# Minibinder substitutions against a bacterial plasmid pRiA4b Orf3-like domain-containing protein

Target sequence: MAKKLRRVYQLKIGLKGSKPPIWRRFLTVDTIRLDELHMLLQVVMGWTDSHLHQFTCRGTAYGVPDPEYDLMDMEVLDETKFRLNQLLKNEKESIGYEYDFGDGWIHKITLEKILPFDTEQTIPVCVKAKGACPPEDVGGTWGYYDFLEALEDKNHPEHESYQEWIGGDFDPLAYDIEKVNEALFEFRRVFNN

Starting binder sequence: KKFTLKSAFKWLEENGFTKEILAEIVEDSGEALIKLNLTQDPEEQKKLYEKIKKHKLVKGLSNEDFIKFIKAMRVIGYFLWLPKERKKEREKQ

A model of the two together, with the target as the first chain:
Amino acid sequence: MAKKLRRVYQLKIGLKGSKPPIWRRFLTVDTIRLDELHMLLQVVMGWTDSHLHQFTCRGTAYGVPDPEYDLMDMEVLDETKFRLNQLLKNEKESIGYEYDFGDGWIHKITLEKILPFDTEQTIPVCVKAKGACPPEDVGGTWGYYDFLEALEDKNHPEHESYQEWIGGDFDPLAYDIEKVNEALFEFRRVFNN
Amino acid sequence: KKFTLKSAFKWLEENGFTKEILAEIVEDSGEALIKLNLTQDPEEQKKLYEKIKKHKLVKGLSNEDFIKFIKAMRVIGYFLWLPKERKKEREKQ
């Protein structure tokens, strides 16, 4: 039986409501499972996988099953049973990715390009990025904005508490793409075996 | 530690938010709490946050505890009302 031809997806993930914009452009195989994609997104964004997450595509939710969801009349499909190319098939299509249901980090993942699979190509790889990942537990987009304002104004009532909490300075424009791509190397060993 | 539905309620209870206190907060500020789950606009969220922070049963919290209070309430809303909104959308299509 002939195997399906794999493709490379160029994806853009952006944080909704971020000012300045926070986004990443990266390449992955189209057949990546959604649970694997979750782990890849955590690394690419700069999150720490400390919270619940969920994908949303055309009104359907995909995530980690929990018996309590059935009690809440909550339909969540098992993400380990779905591959990205079952959700995204055409360029310009997008899916949602929610991380941390309390802070409410809503990401939009857009399929920008469908590229031929090339065994010499380094996949997955982050190719462009903008903006630092917000600190974990900062309180969502409103909390992040307040955090940034407080850090820049030493007369702000929360200035010292935020400095202590973050452990010094925070650069909202920083992204170390080299270190991220080193971390993505572990995915290449797992996915290519 | 991540907030689940259970741990959100546990945190609220441990920090003095009885069922009666929560019911009063929800009666007075429930629309603002719901809107926090629906909007991603930081300026709109700021107005909602400020409205909730003024509530007599909330205004005494430290900034850290207020952020955790909001986080717990948003997790509760995520599990208790957001599935109903998503179900309504699917049935309309």

All structures and binding changes described here are computed predictions, not experimental observations.

## Helix 4 and the loop at position 40

A quick pass on R74I predicts a large loss of binding. In the starting binder, R74 on helix 4 lies against target G102 and hydrogen-bonds to the backbone of target D103. Isoleucine is shorter and has no side-chain donor, so it probably cannot serve this loop. The candidate has no reliably modelled placement from which to read new contacts.

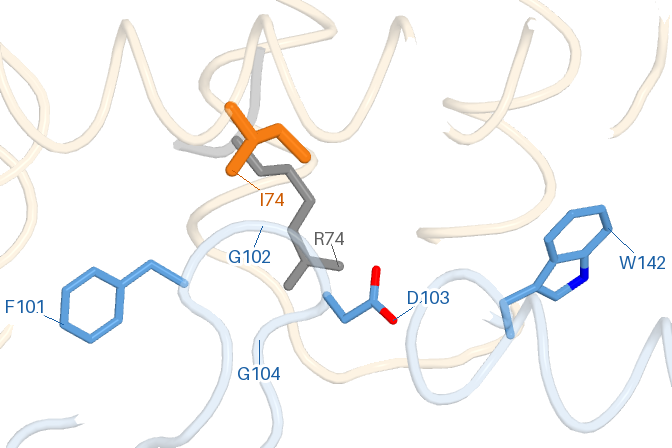
R74I beside target F101, G102, D103 and G104, with the old side chain in gray, the new one in orange and target residues in blue. The close-ups each come from a single predicted structure, whose polar contacts are dashed; only those that persist from model to model count as bonds in the text.

With Y78M, predicted binding holds about steady. Binder Y78, on helix 4, hydrogen-bonds to target Q54 and E98 and rests against E98 and F101. Methionine gives up the hydrogen bonds but keeps the packing, which suggests that packing matters more here, although contacts also shift elsewhere. The tyrosine stays.

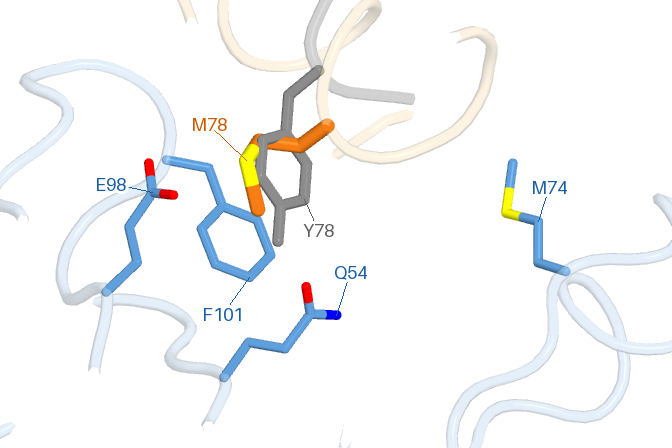
Y78M with target Q54, M74, E98 and F101.

Q40T is likely neutral for binding, relative to the running best. In this binder loop, threonine touches target K16 and I106 just as glutamine does, so the shorter polar side chain appears to do much the same job. Binder F66 loses touch with target W142 at no clear cost. The substitution is not kept.

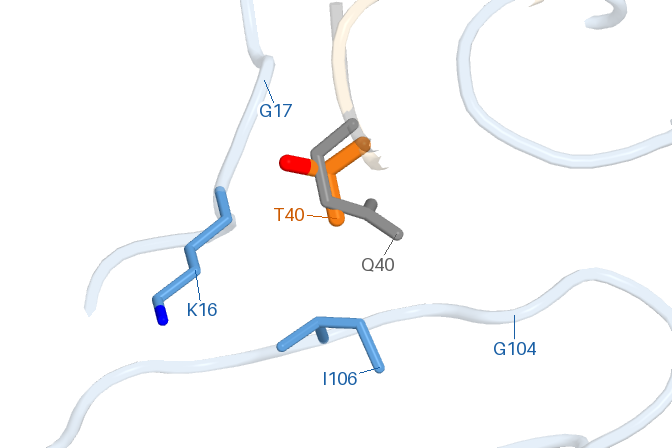
Q40T near target K16, G17, G104 and I106.

The R74Y candidate is predicted to associate far less readily than the running best. No trustworthy bound structure emerges. Tyrosine is large and can donate a hydrogen bond, but its rigid, neutral ring is plausibly a poor substitute for a flexible, charged arginine reaching toward target G102 and D103. Binder R74 stays.

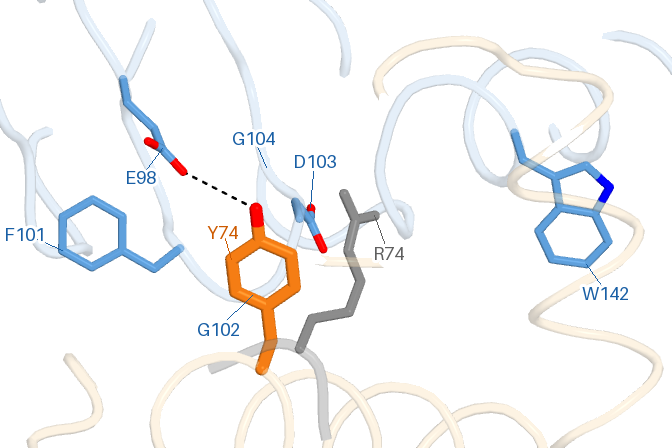
R74Y with target E98, W142 and the loop from F101 to G104.

## Helices 3 and 4

Grafting K46W onto the running best loosens its modelled grip on the target. Binder K46, on helix 3, only grazes target W142, whereas tryptophan packs against it. Meanwhile binder N63 loses target E158 and Y162, and binder R74 loses its hydrogen bond to the target backbone. The bulky ring may buy its local contact by shifting how helix 4 sits, and it is not carried forward.

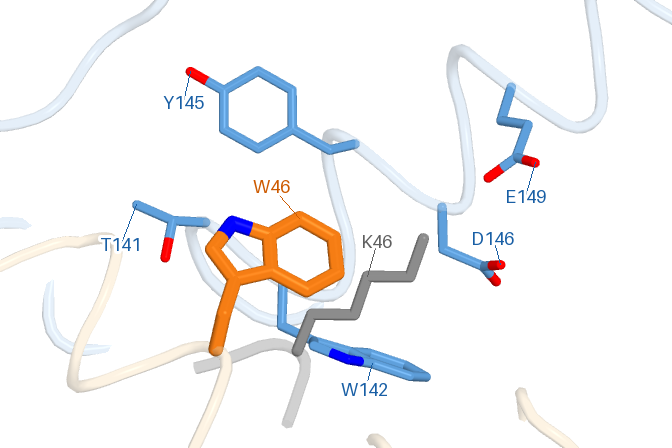
K46W beside target T141, W142, Y145, D146 and E149.

On a quick pass, Y78I seems to hurt predicted binding badly. The complex is too uncertain to show what replaces the tyrosine's contacts with target Q54, E98 and F101. Since methionine is tolerated, missing hydrogen bonds are an unlikely explanation on their own. Isoleucine branches close to the backbone and may lack the reach or shape to cover this patch. The running best is unchanged.

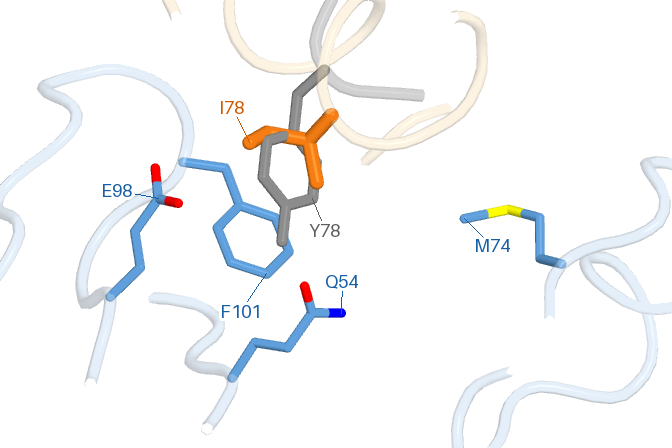
Y78I with target Q54, M74, E98 and F101.

With I70A, computed binding stays about level. Neither isoleucine nor alanine at this helix 4 position keeps a lasting contact with the target, which probably explains why trimming the side chain matters so little. Elsewhere, binder Q40 leaves target K16 and binder R86 loses its salt bridge to target E98, without evident penalty. Binder I70 is retained.

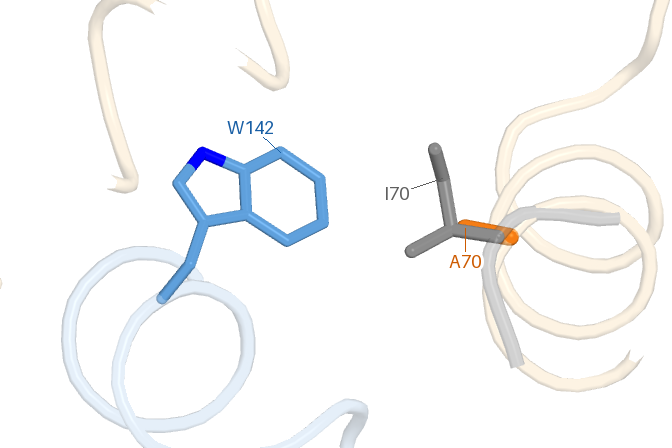
I70A shown with target W142.

K71E/R74K is likely very detrimental to binding, relative to the running best, and is dropped. Binder K71, on helix 4, forms salt bridges with target D100, D103 and D137, an acidic cluster that should repel glutamate. Lysine at binder position 74 keeps the charge but lacks arginine's broad hydrogen-bonding group. The charge reversal is the natural suspect, but the candidate yields no dependable complex and neither substitution is tested alone.

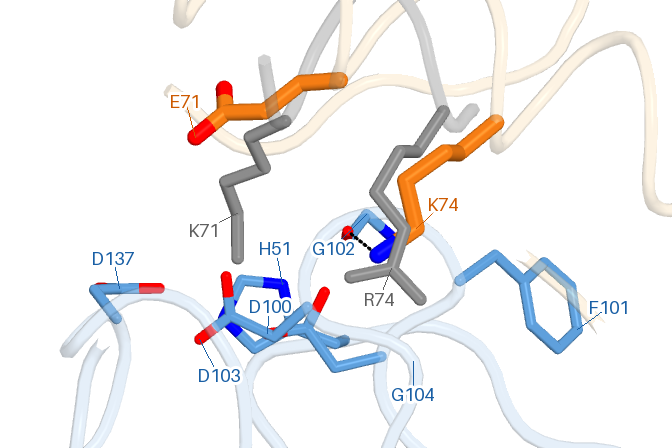
K71E/R74K among target H51, D100, G102, D103 and D137.

## The N-terminal loop and the later turns of helix 4

The F3Y candidate is predicted to associate far more readily than the running best, and takes its place. Binder F3, in the N-terminal loop, only brushes target H51 and L52. Y3 settles against H51, and its backbone hydrogen-bonds to the backbone of target S50. That bond does not involve the added hydroxyl, so tyrosine may help by seating the loop better. Binder K71 also gains packing against target D137. The predicted gain comes despite binder Q40, P42 and R74 losing contacts with target K16, G17 and D103, respectively.

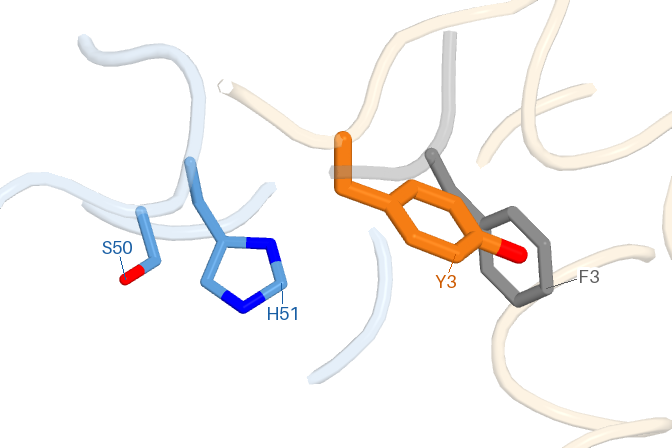
F3Y beside target S50 and H51.

Grafting Y78H onto the running best loosens its predicted hold on the target. In this background, binder Y78 hydrogen-bonds to target Q54 and leans on F101. Histidine keeps the F101 contact but bonds to target E98 instead. Farther away, binder Y3 loses its backbone bond to target S50, and binder K2 its salt bridge to target D49. The smaller, more polar ring may alter the fit enough to disturb that loop, and tyrosine is kept.

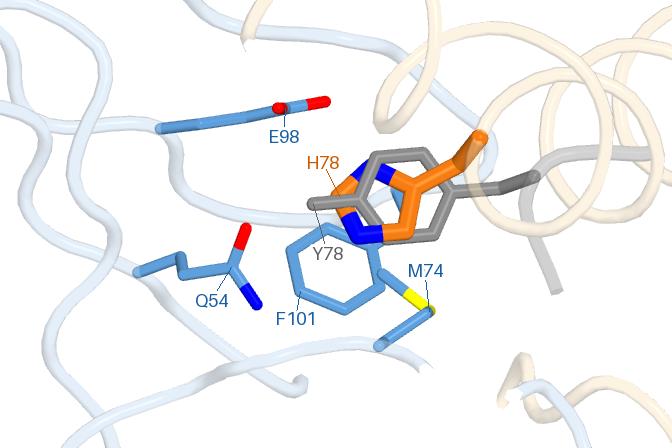
Y78H with target Q54, M74, E98 and F101.

A quick pass on F79R/P83D points to much weaker predicted binding. On helix 4, binder F79 nestles among target L52, Y69, M72, M74 and F101, while binder P83 touches M74. Arginine gains a hydrogen bond to target Q54 but loses L52 and M72, and aspartate only skims the target's acidic D73 and E75. Putting a charge in a hydrophobic patch and bringing like charges together could both be costly, though their shares cannot be separated. Neither substitution is kept.

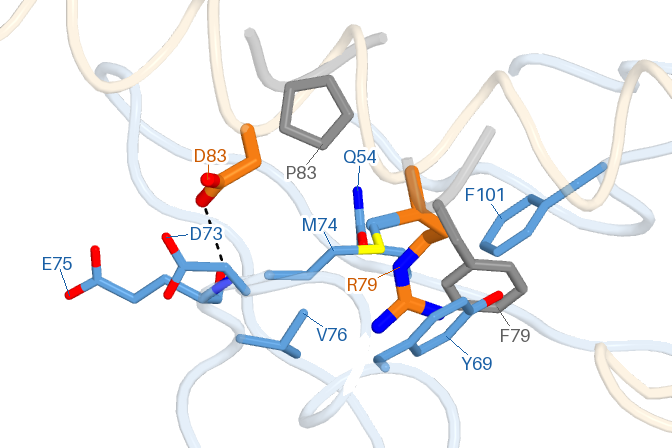
F79R/P83D, with the old binder overlaid on the new pose, near target Q54, Y69, D73, M74, E75 and F101.

With Y78Q, modelled binding weakens. Glutamine keeps the tyrosine's contacts with target Q54 and F101 and adds a hydrogen bond to E98. As with histidine, however, the binder loses the Y3 backbone bond to target S50 and the K2 salt bridge to target D49. Extra hydrogen bonding apparently does not make up for a smaller nonpolar surface at this position. The running best stands.

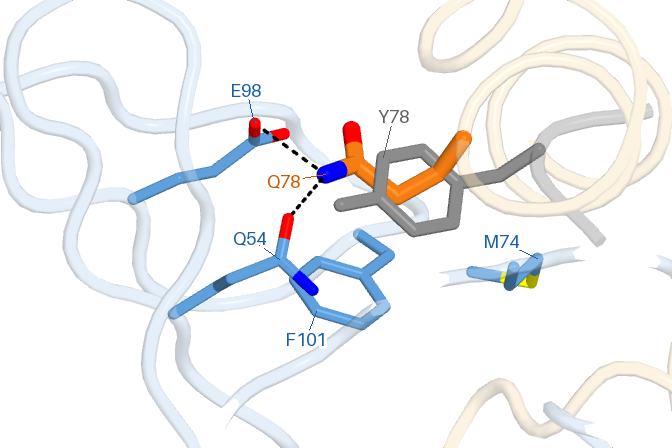
Y78Q with target Q54, M74, E98 and F101.

Y3V/Y78L is expected to be strongly detrimental to binding, relative to the running best. The candidate cannot be placed on the target with any certainty. Valine may be too small to seat the binder loop against target S50 and H51, and leucine may fit target F101 less well than tyrosine or flexible methionine. Either or both could be responsible, and both tyrosines stay.

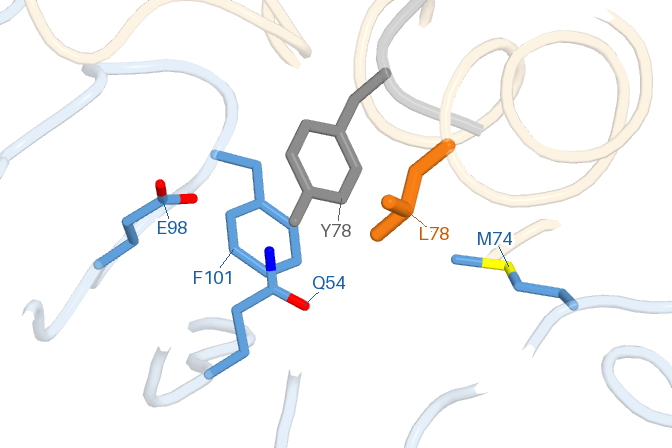
Y78L with target Q54, M74, E98 and F101.

## The early turns of helix 4 and the loop at position 40

The N63H/E64F candidate is predicted to associate more readily than the running best, and both substitutions are carried forward. Binder N63 touches target E158 and hydrogen-bonds to Y162. Histidine keeps these contacts, packs against Y162 and adds a hydrogen bond to target D146. Binder E64 has no persistent partner, whereas phenylalanine lies against target S161, Y162 and W165. Rings plausibly suit this aromatic stretch of target helix, but the gain belongs to the pair.

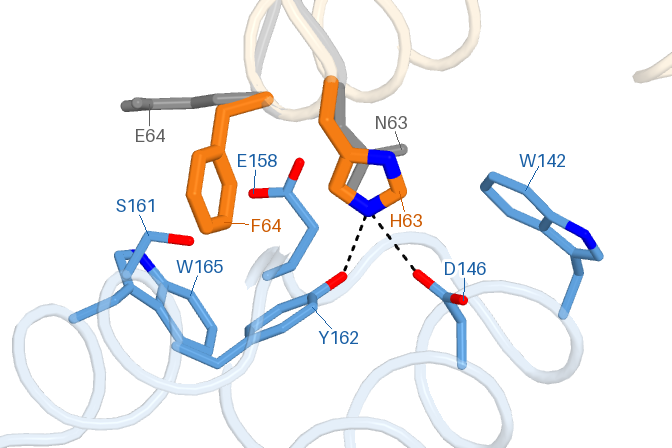
N63H/E64F near target D146, E158, S161, Y162 and W165.

Grafting Q40V onto the running best improves its computed grip, and the substitution is kept. In this background, binder Q40 touches only target I106. Valine contacts target K16, G17 and I106, and its backbone hydrogen-bonds to target T141. Threonine has a similar shape yet is about neutral, hinting that a fully nonpolar side chain fits better, although the two are tested in different backgrounds.

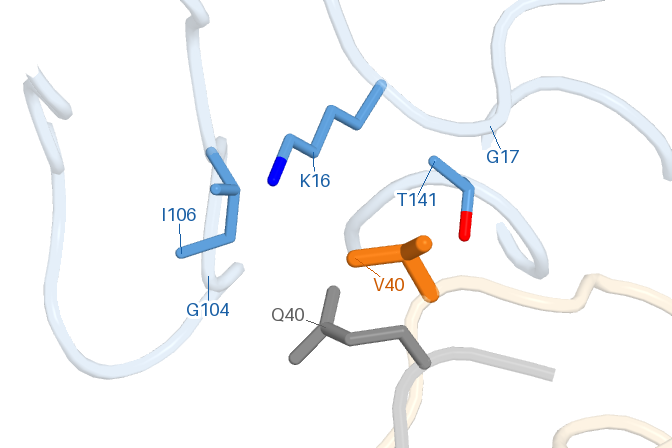
Q40V beside target K16, G17, G104, I106 and T141.

## The whole interface

The best design overall carries F3Y/Q40V/N63H/E64F and is predicted to bind far better than the starting binder.

Final binder sequence: KKYTLKSAFKWLEENGFTKEILAEIVEDSGEALIKLNLTVDPEEQKKLYEKIKKHKLVKGLSHFDFIKFIKAMRVIGYFLWLPKERKKEREKQ

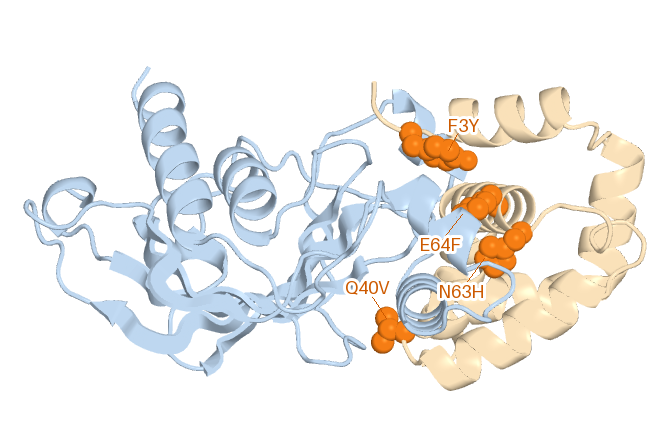
The final complex, with the target in pale blue, the binder in pale orange and side chains that differ from the start as orange spheres.

The predictions favor a binder whose helix 4 matches the target's chemistry patch by patch. Binder K71 supplies a positive charge for target D100, D103 and D137, and binder R74 reaches the target backbone, at G102 in the final design. Binder F79 covers the hydrophobic surface around target Y69, M74 and F101. Position 78 appears to need reach and nonpolar surface, which tyrosine provides and methionine can roughly match in the starting background.

Around this core, the predictions favor tyrosine at binder position 3 against target S50 and H51, a compact nonpolar valine at 40 against target K16 and I106, and histidine with phenylalanine at 63 and 64 against target Y162. Binder Q45, K46, Y49 and I67 gather around target W142, while binder position 70 tolerates alanine.

The models argue against isoleucine or tyrosine at binder position 74, isoleucine, histidine or glutamine at 78, and tryptophan at 46. Acidic residues at 71 or 83, arginine at 79, valine at 3 and leucine at 78 also look risky, though each is tested only in a pair. An added local contact does not ensure better predicted binding, so each substitution is best judged across the whole interface.